An exposed β-sheet poses an awkward chemical problem. A binder must cover nonpolar side chains on an open surface while accommodating the polar groups among them, which water already solvates well. On the bacterial acyl-coenzyme A thioesterase PaaI, the site in question combined such strands with a loop bearing asparagine and arginine.

Target sequence: MMASSRANLEFLKRYFARDVFAESCGIELVEASNGTATAVVRIEERHLNGIGIVHGGLLFTLADMAFAAAAHTRGHVSVSVSSTISYIKAGRGKTLLAKAREIARNRRLATYAVDLVDETGEVIAAFQGLAYVKNDPLPDLGE

Starting sequence of the 71-residue minibinder: SREEYRELSRLLEEIIAKLEPISQGNAYIARQYLQTLRANEGYDNEELLEIARLIAADMQEYIAEARAAAQ

This is the structural model for those sequences.
Amino acid sequence: MMASSRANLEFLKRYFARDVFAESCGIELVEASNGTATAVVRIEERHLNGIGIVHGGLLFTLADMAFAAAAHTRGHVSVSVSSTISYIKAGRGKTLLAKAREIARNRRLATYAVDLVDETGEVIAAFQGLAYVKNDPLPDLGE
Amino acid sequence: SREEYRELSRLLEEIIAKLEPISQGNAYIARQYLQTLRANEGYDNEELLEIARLIAADMQEYIAEARAAAQ
């Protein structure tokens, strides 16, 4: 059980390693299995907007990584169709998490909710993503 | 075209109504796609239209199978 979950996480880390934008933000995938995923970022000064709170674009990118990872845990290539984010509270923590969970899925589409939380568990933003599930299985990444 | 968006939107509305009593999950998914389709009316997005056609066909099959099973 745990070995399978870790293999899925390690594969998805390698699969999404090409996302240089997310990497440049310091975003790391820390959990991914069975339609769920969690991404984390440690907030630095470069992540703040002009008034000193966490940049909304960073929050979107963090949630988008968790959403994409959760969609891919099911074994098929998936692409984003539409995403929406609501900003609820100013980001004040030093560590932010995006926790994605699958709301519904069929053979063509899957939907995900992503809660963005600080280290105390307070929800600071909510994200919804809609993915199109392609027939293509995830590729063999090889060595 | 705008006409294709409108035709597919009407079709999805009919499908959603039939899905509601038999599959909350499929009805929810179709509603999310319908919202996306409507938001894109007027844009040149042939892929979005093609996906709508595939979804409609799949969900019509699902409805037909569910009705046959209820006999």

Every structure here, like every gain, loss or lack of change, was computed rather than measured.

In the starting model, the binder's second helix lay against the strands. Its Tyr28 rested on target Ile103 and Thr111 and hydrogen-bonded to Gln128, while its Ile29 covered target Ala104, Arg105, Asn106 and Leu109. Binder Gln32, Tyr33 and Thr36 met target Thr111, Leu109 and Ser82, respectively, and binder Asn26 hydrogen-bonded to target Asn106. From the third helix, Ile51, Leu54 and Ile55 reached target Tyr132, Arg108 and Leu109, respectively, and binder Asp58 formed salt bridges with target Arg107 and Arg108. Each mutation was made in the best binder so far, called the incumbent.

## Mutant 1: Ile55

Tryptophan in place of Ile55 was predicted to be advantageous, and the mutant became the incumbent. Isoleucine had touched only target Leu109. The indole kept that contact, lay against target Arg108 and hydrogen-bonded to Asn106, suggesting that a broad ring could span nonpolar and polar parts of the site. Elsewhere, binder Gln32 gained a hydrogen bond to target Thr111 and contact with Gln128, while binder Ile29 lost contact with target Asn106.

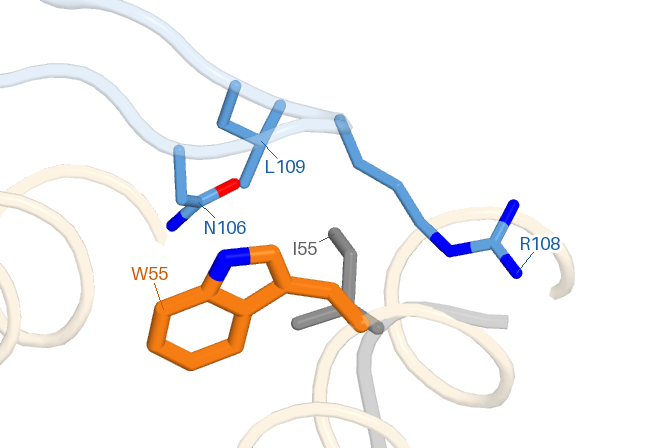
Tryptophan (orange) in place of binder Ile55 (gray), with target Asn106, Arg108 and Leu109 in blue. Each close-up shows one of several predicted models, with close polar atoms joined by dashes; a bond that most other predictions lack is treated as absent in the text.

## Mutant 2: Tyr62

Phenylalanine in place of Tyr62 left computed binding about the same and was not carried forward. Neither ring at this third-helix position made lasting contact with the target, which probably explains why the hydroxyl was dispensable.

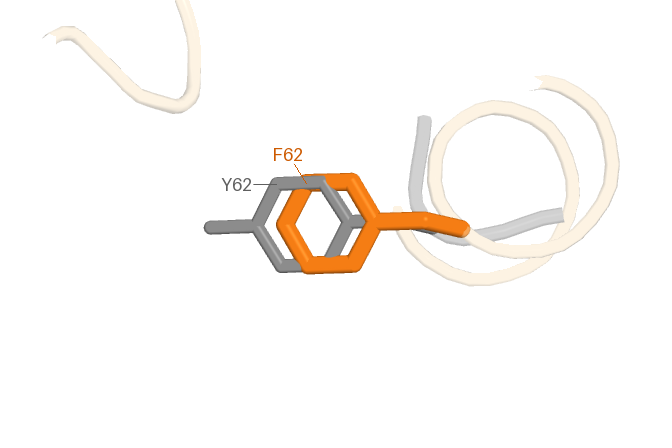
Phenylalanine in place of binder Tyr62, with no target residue near enough to be shown.

## Mutant 3: Ile51

With valine in place of Ile51, the modelled interaction got weaker. Both side chains rested against target Tyr132, so the contacts alone did not explain the loss. Valine, one carbon smaller, may have covered the aromatic ring less completely.

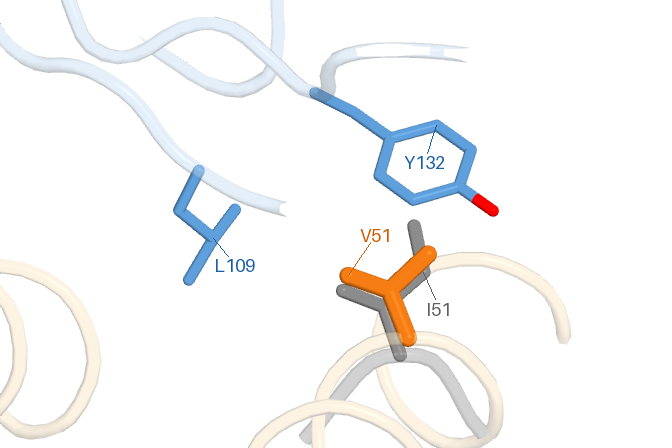
Valine in place of binder Ile51, beside target Leu109 and Tyr132.

## Mutant 4: Leu54

Aspartate in place of Leu54 was predicted to be damaging. It preserved the contact with target Arg108 and even added a salt bridge to it, although binder Gln32 lost contact with target Leu130. An ion pair has to repay the cost of partly dehydrating its charges, and this one may have been worth less than leucine's nonpolar cover of the arginine.

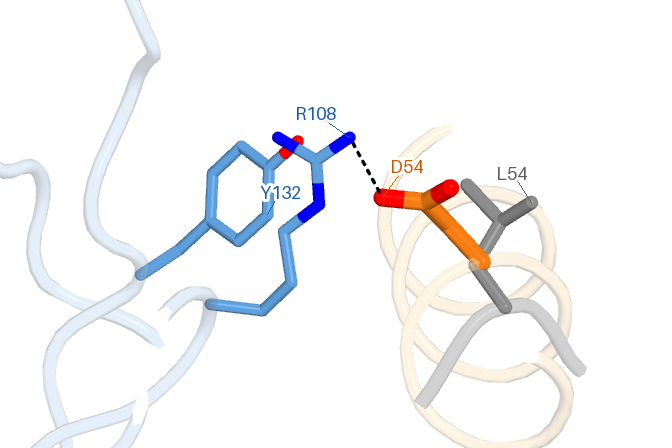
Aspartate in place of binder Leu54, with target Arg108 and Tyr132.

## Mutant 5: Ile29

Proline in place of Ile29 sent computed binding sharply down. Isoleucine had fitted against target Ala104, Arg105 and Leu109, whereas the mutant could not be placed reliably on the target. Proline has less reach and lacks a backbone amide hydrogen, so it may have disturbed both that fit and the second helix.

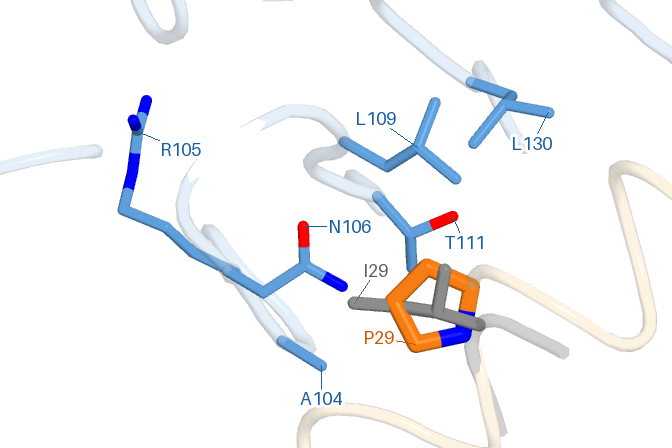
Proline in place of binder Ile29, among target residues including Ala104, Arg105 and Leu109.

## Mutant 6: Tyr33

Asparagine in place of Tyr33 weakened the modelled interaction. In the incumbent, the tyrosine lay on target Val81, Leu109 and Leu130; asparagine only grazed the leucines, and binder Gln32 lost its packing against target Gln128 and Leu130. A polar amide was probably a poor partner for these hydrocarbon side chains, which offer no hydrogen bonds.

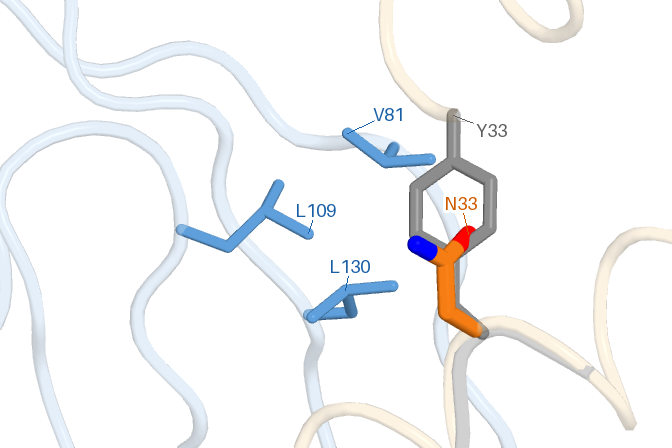
Asparagine in place of binder Tyr33, facing target Val81, Leu109 and Leu130.

## Mutant 7: Asp58

Leucine in place of Asp58 was predicted to be severely damaging. The aspartate had paired with target Arg107 and Arg108, and without it no trustworthy complex emerged. Leucine has a similar branched outline but no charge, which pointed to the salt bridges as the likely loss.

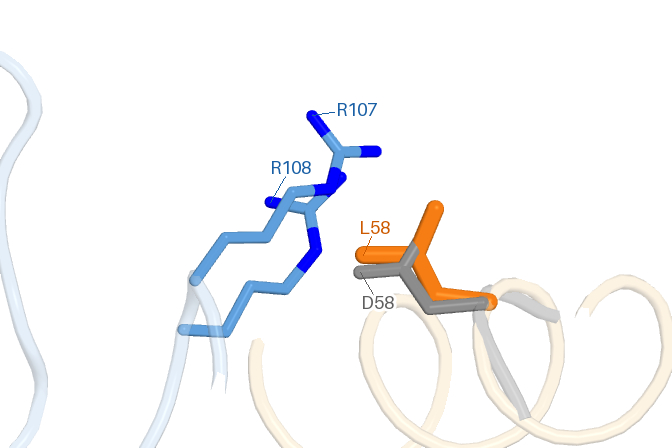
Leucine in place of binder Asp58, overlaid on the incumbent's pose beside target Arg107 and Arg108.

## Mutant 8: Asn26

With arginine in place of Asn26, computed binding fell steeply. The original amide had hydrogen-bonded to target Asn106, but the mutant's position on the target was uncertain. Arginine may have been too long to reproduce that bond, and it would have brought positive charge toward an already cationic loop.

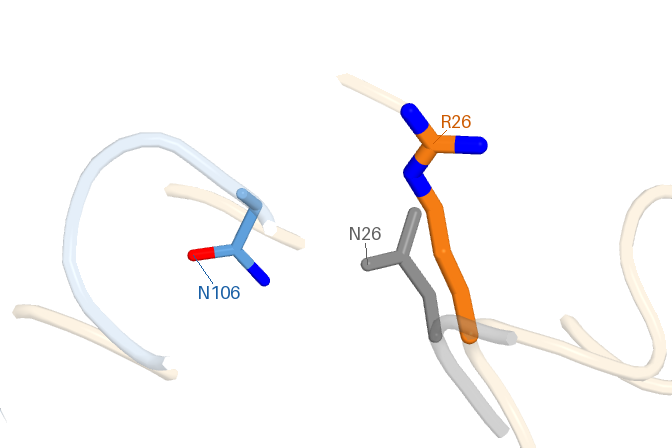
Arginine in place of binder Asn26, superimposed on the incumbent's pose near target Asn106.

## Mutant 9: Asp58

Threonine in place of Asp58 made the modelled interaction far weaker, and no dependable arrangement was found. A hydroxyl can accept a hydrogen bond from arginine, but neutral polarity apparently could not replace the carboxylate's attraction to target Arg107 and Arg108.

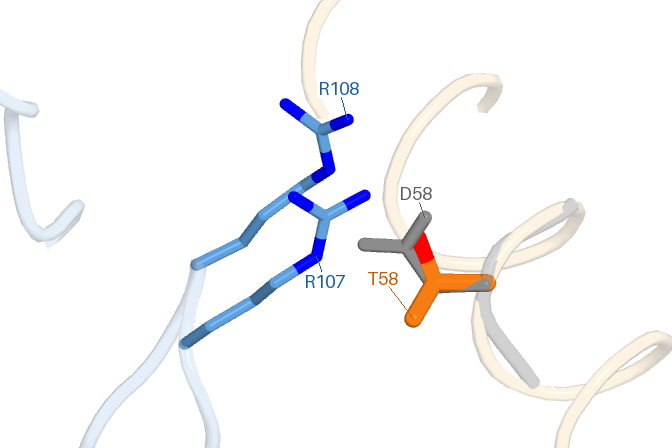
Threonine in place of binder Asp58, laid onto the incumbent's pose with target Arg107 and Arg108.

## Mutant 10: Asp58

Serine in place of Asp58 lowered computed binding greatly and left the bound geometry unresolved. Serine lacks the β-branch that makes threonine awkward in helices, so branching alone was an unlikely explanation. Neither residue could form salt bridges with the target's arginines.

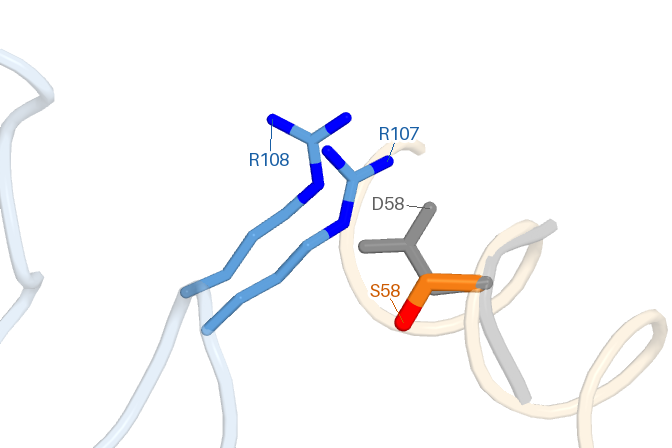
Serine in place of binder Asp58, shown in the incumbent's pose against target Arg107 and Arg108.

## Mutant 11: Met59

Tyrosine in place of Met59 was predicted to be highly damaging. This third-helix methionine had only brushed target Asn106, and the mutant gave no credible complex, so the contacts did not account for so large an effect. A rigid ring may have failed to fit where a flexible chain could.

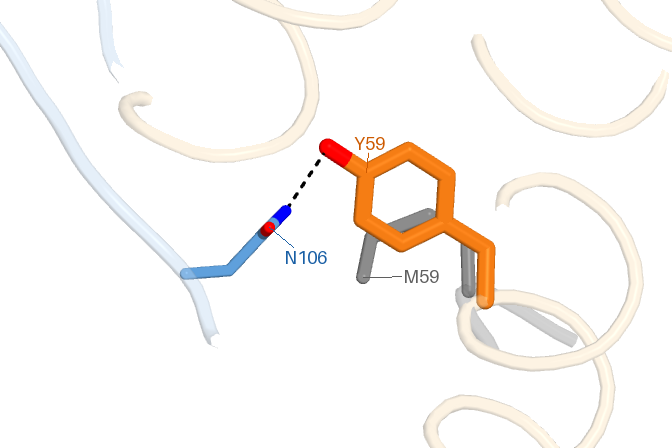
Tyrosine in place of binder Met59, near target Asn106.

## Mutant 12: Asp58

With glycine in place of Asp58, the modelled interaction became much weaker, and the binder had no well-defined placement. Removing the side chain left nothing here to pair with target Arg107 and Arg108. Glycine's flexibility may also have loosened the third helix.

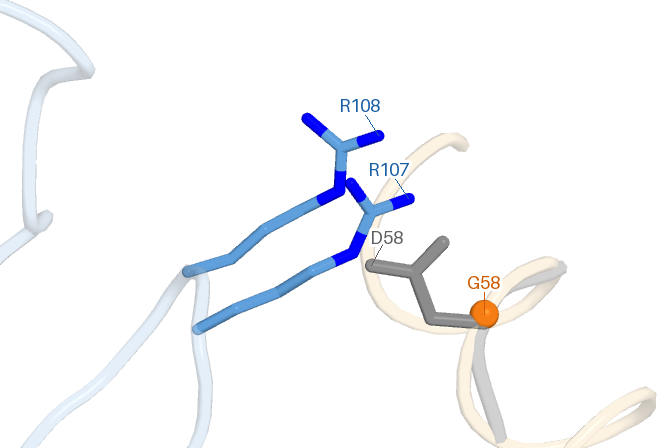
Glycine in place of binder Asp58, mapped onto the incumbent's pose by target Arg107 and Arg108.

## Mutant 13: Asp58

Alanine in place of Asp58 caused a large drop in computed binding, again without a reliable complex. Because alanine favors helices and is too small to crowd its neighbors, neither helix disruption nor bulk offered a common explanation at this position. The simplest inference was that the target's arginines needed a negative partner here.

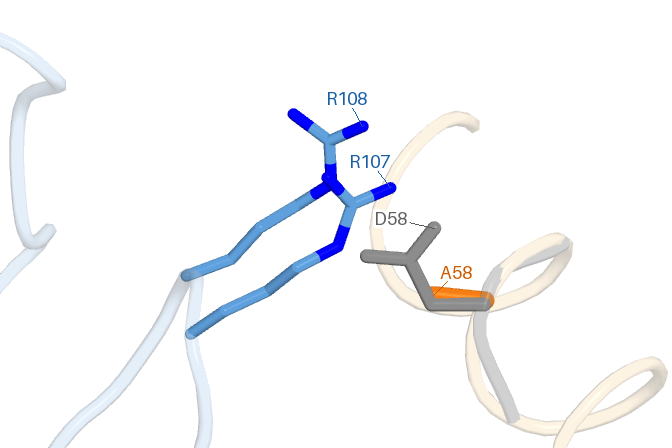
Alanine in place of binder Asp58, overlaid on the incumbent's pose with target Arg107 and Arg108.

## Mutant 14: Leu48

Glutamate in place of Leu48 was predicted to be very damaging. The leucine, on the third helix, had made only glancing contact with target Val81, and the mutant could not be positioned with confidence. So slight a contact explained little, though a charge may have been costly beside the valine or within the binder's own packing.

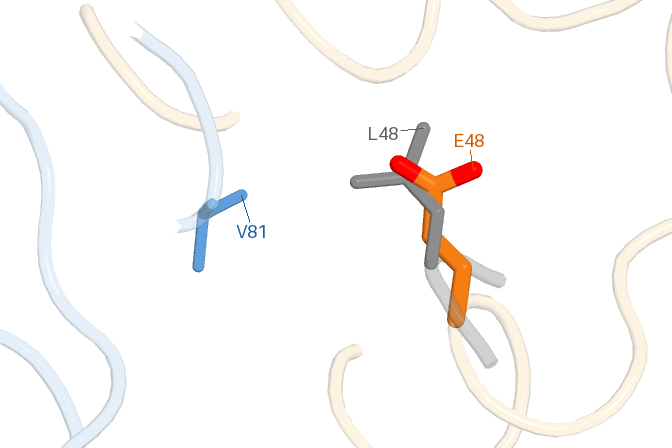
Glutamate in place of binder Leu48, next to target Val81.

## Mutant 15: Leu48

With arginine in place of Leu48, computed binding went down. Arginine made fuller contact with target Val81 than leucine had, but binder Trp55 lost its hydrogen bond to target Asn106, and binder Gln32 its contact with target Leu130. Since charges of either sign fared poorly, the position seemed to prefer a nonpolar residue. Arginine's longer hydrocarbon stem may explain why it cost less than glutamate.

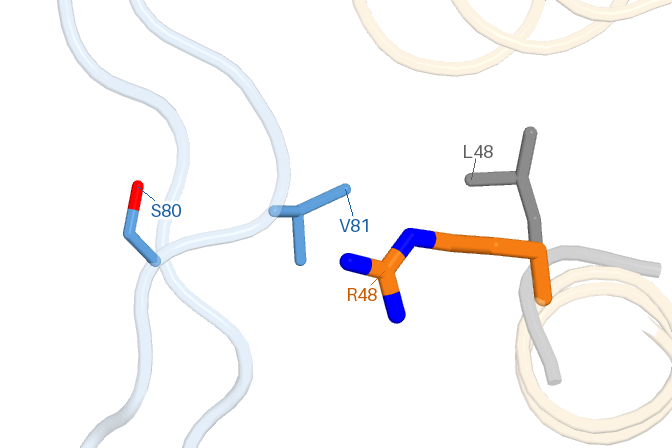
Arginine in place of binder Leu48, with target Ser80 and Val81.

## Mutant 16: Ile29

Arginine in place of Ile29 weakened the modelled interaction drastically. No convincing arrangement replaced isoleucine's fit against target Ala104, Arg105 and Leu109. A long, charged chain was probably difficult to bury where a compact hydrocarbon had sat.

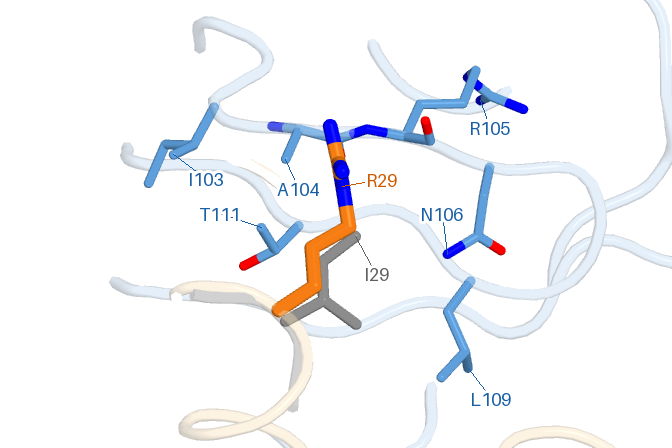
Arginine in place of binder Ile29, set on the incumbent's pose among target residues including Ala104, Arg105 and Leu109.

## Mutant 17: Tyr33

Leucine in place of Tyr33 raised computed binding, and it joined Trp55 in a new incumbent. The contacts did not explain the gain: leucine gave up target Val81 and only skimmed Leu109 and Leu130, while binder Gln32 and Trp55 lost contact with target Leu130 and Arg108, respectively. Asparagine had made similarly light contacts with the opposite outcome, suggesting that nonpolar character, perhaps aided by leucine's preference for helices, mattered more than extent of contact.

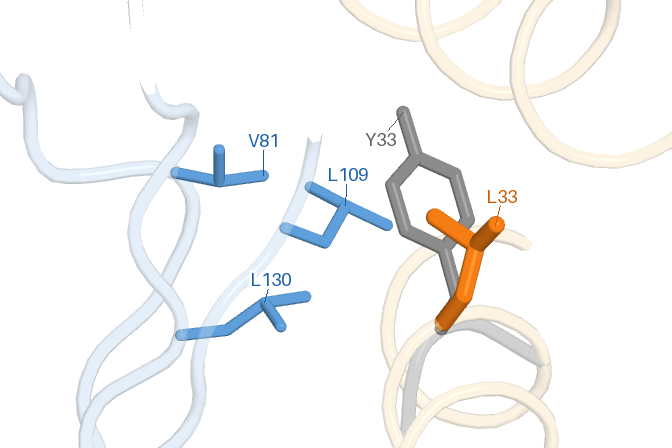
Leucine in place of binder Tyr33, opposite target Val81, Leu109 and Leu130.

## Mutant 18: Ile29

Phenylalanine in place of Ile29 was predicted to be severely damaging. The packing against target Ala104, Arg105 and Leu109 gave way to an uncertain placement, although the new residue was also hydrophobic. Taken with proline and arginine, this suggested that the position depended on isoleucine's size and shape.

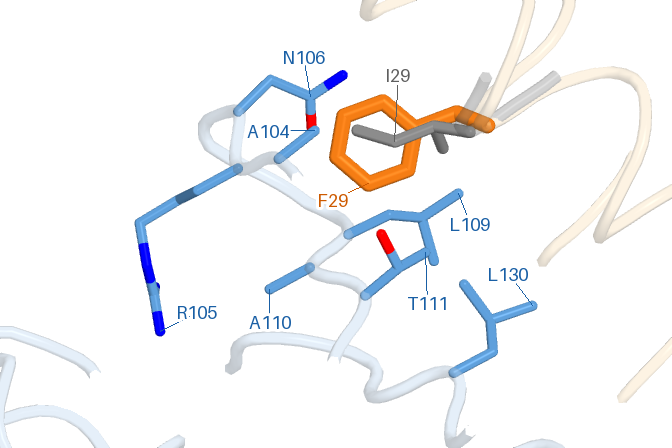
Phenylalanine in place of binder Ile29, with target residues including Ala104, Arg105, Leu109 and Thr111.

## Mutant 19: Trp55

With phenylalanine in place of Trp55, the modelled interaction got stronger, and the mutation was kept. In the incumbent, tryptophan had touched target Asn106 and Leu109 and hydrogen-bonded to the former. Phenylalanine lay against target Arg108 and Leu109; binder Leu33 also settled onto that leucine, while binder Asp58 lost its packing against target Arg108 but kept the salt bridge. The indole's hydrogen bond thus appeared dispensable, and an aromatic face was the likelier common advantage over isoleucine.

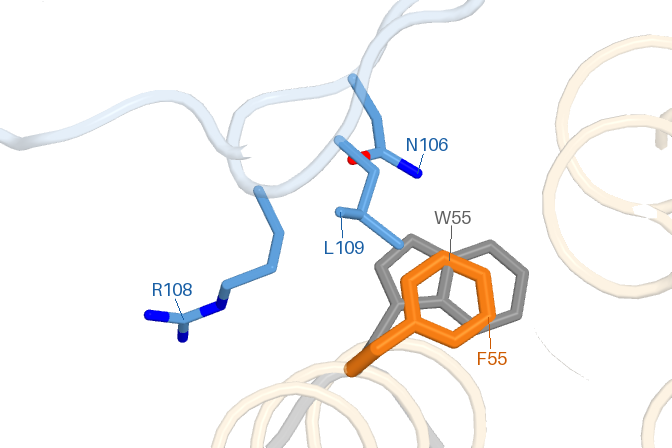
Phenylalanine in place of binder Trp55, beside target Asn106, Arg108 and Leu109.

## The resulting binder

The best design carried leucine in place of Tyr33 and phenylalanine in place of Ile55, the latter reached by way of tryptophan. Its predicted binding was far stronger than that of the starting design, and its interface was modelled with confidence.

Final sequence: SREEYRELSRLLEEIIAKLEPISQGNAYIARQLLQTLRANEGYDNEELLEIARLFAADMQEYIAEARAAAQ

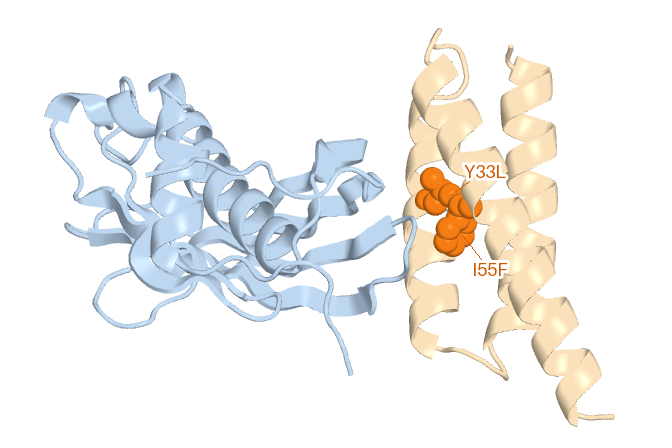
The whole final complex, with the target in pale blue, the binder in pale orange and the changed side chains, Leu33 and Phe55, as orange spheres.

The predictions favored a binder that surrounded target Leu109 with well-fitted nonpolar side chains: isoleucine at position 29, leucine at 33 and an aromatic ring at 55, where phenylalanine did best. At the target's loop, they favored binder Asp58 paired with Arg107 and Arg108, and binder Asn26 hydrogen-bonded to Asn106. Binder Leu48, Ile51, Leu54 and Met59 each outperformed the alternatives tried. Binder Tyr28, Gln32 and Thr36 also contacted the strands, but were never varied.

The changes to avoid, on these predictions, were neutral residues at binder position 58, proline or bulkier side chains at 29, arginine at 26, asparagine at 33, charge at 48, a shorter chain at 51 and tyrosine at 59. Even negative charge near the target's arginines was favored only in the right place, at position 58 and not at 54.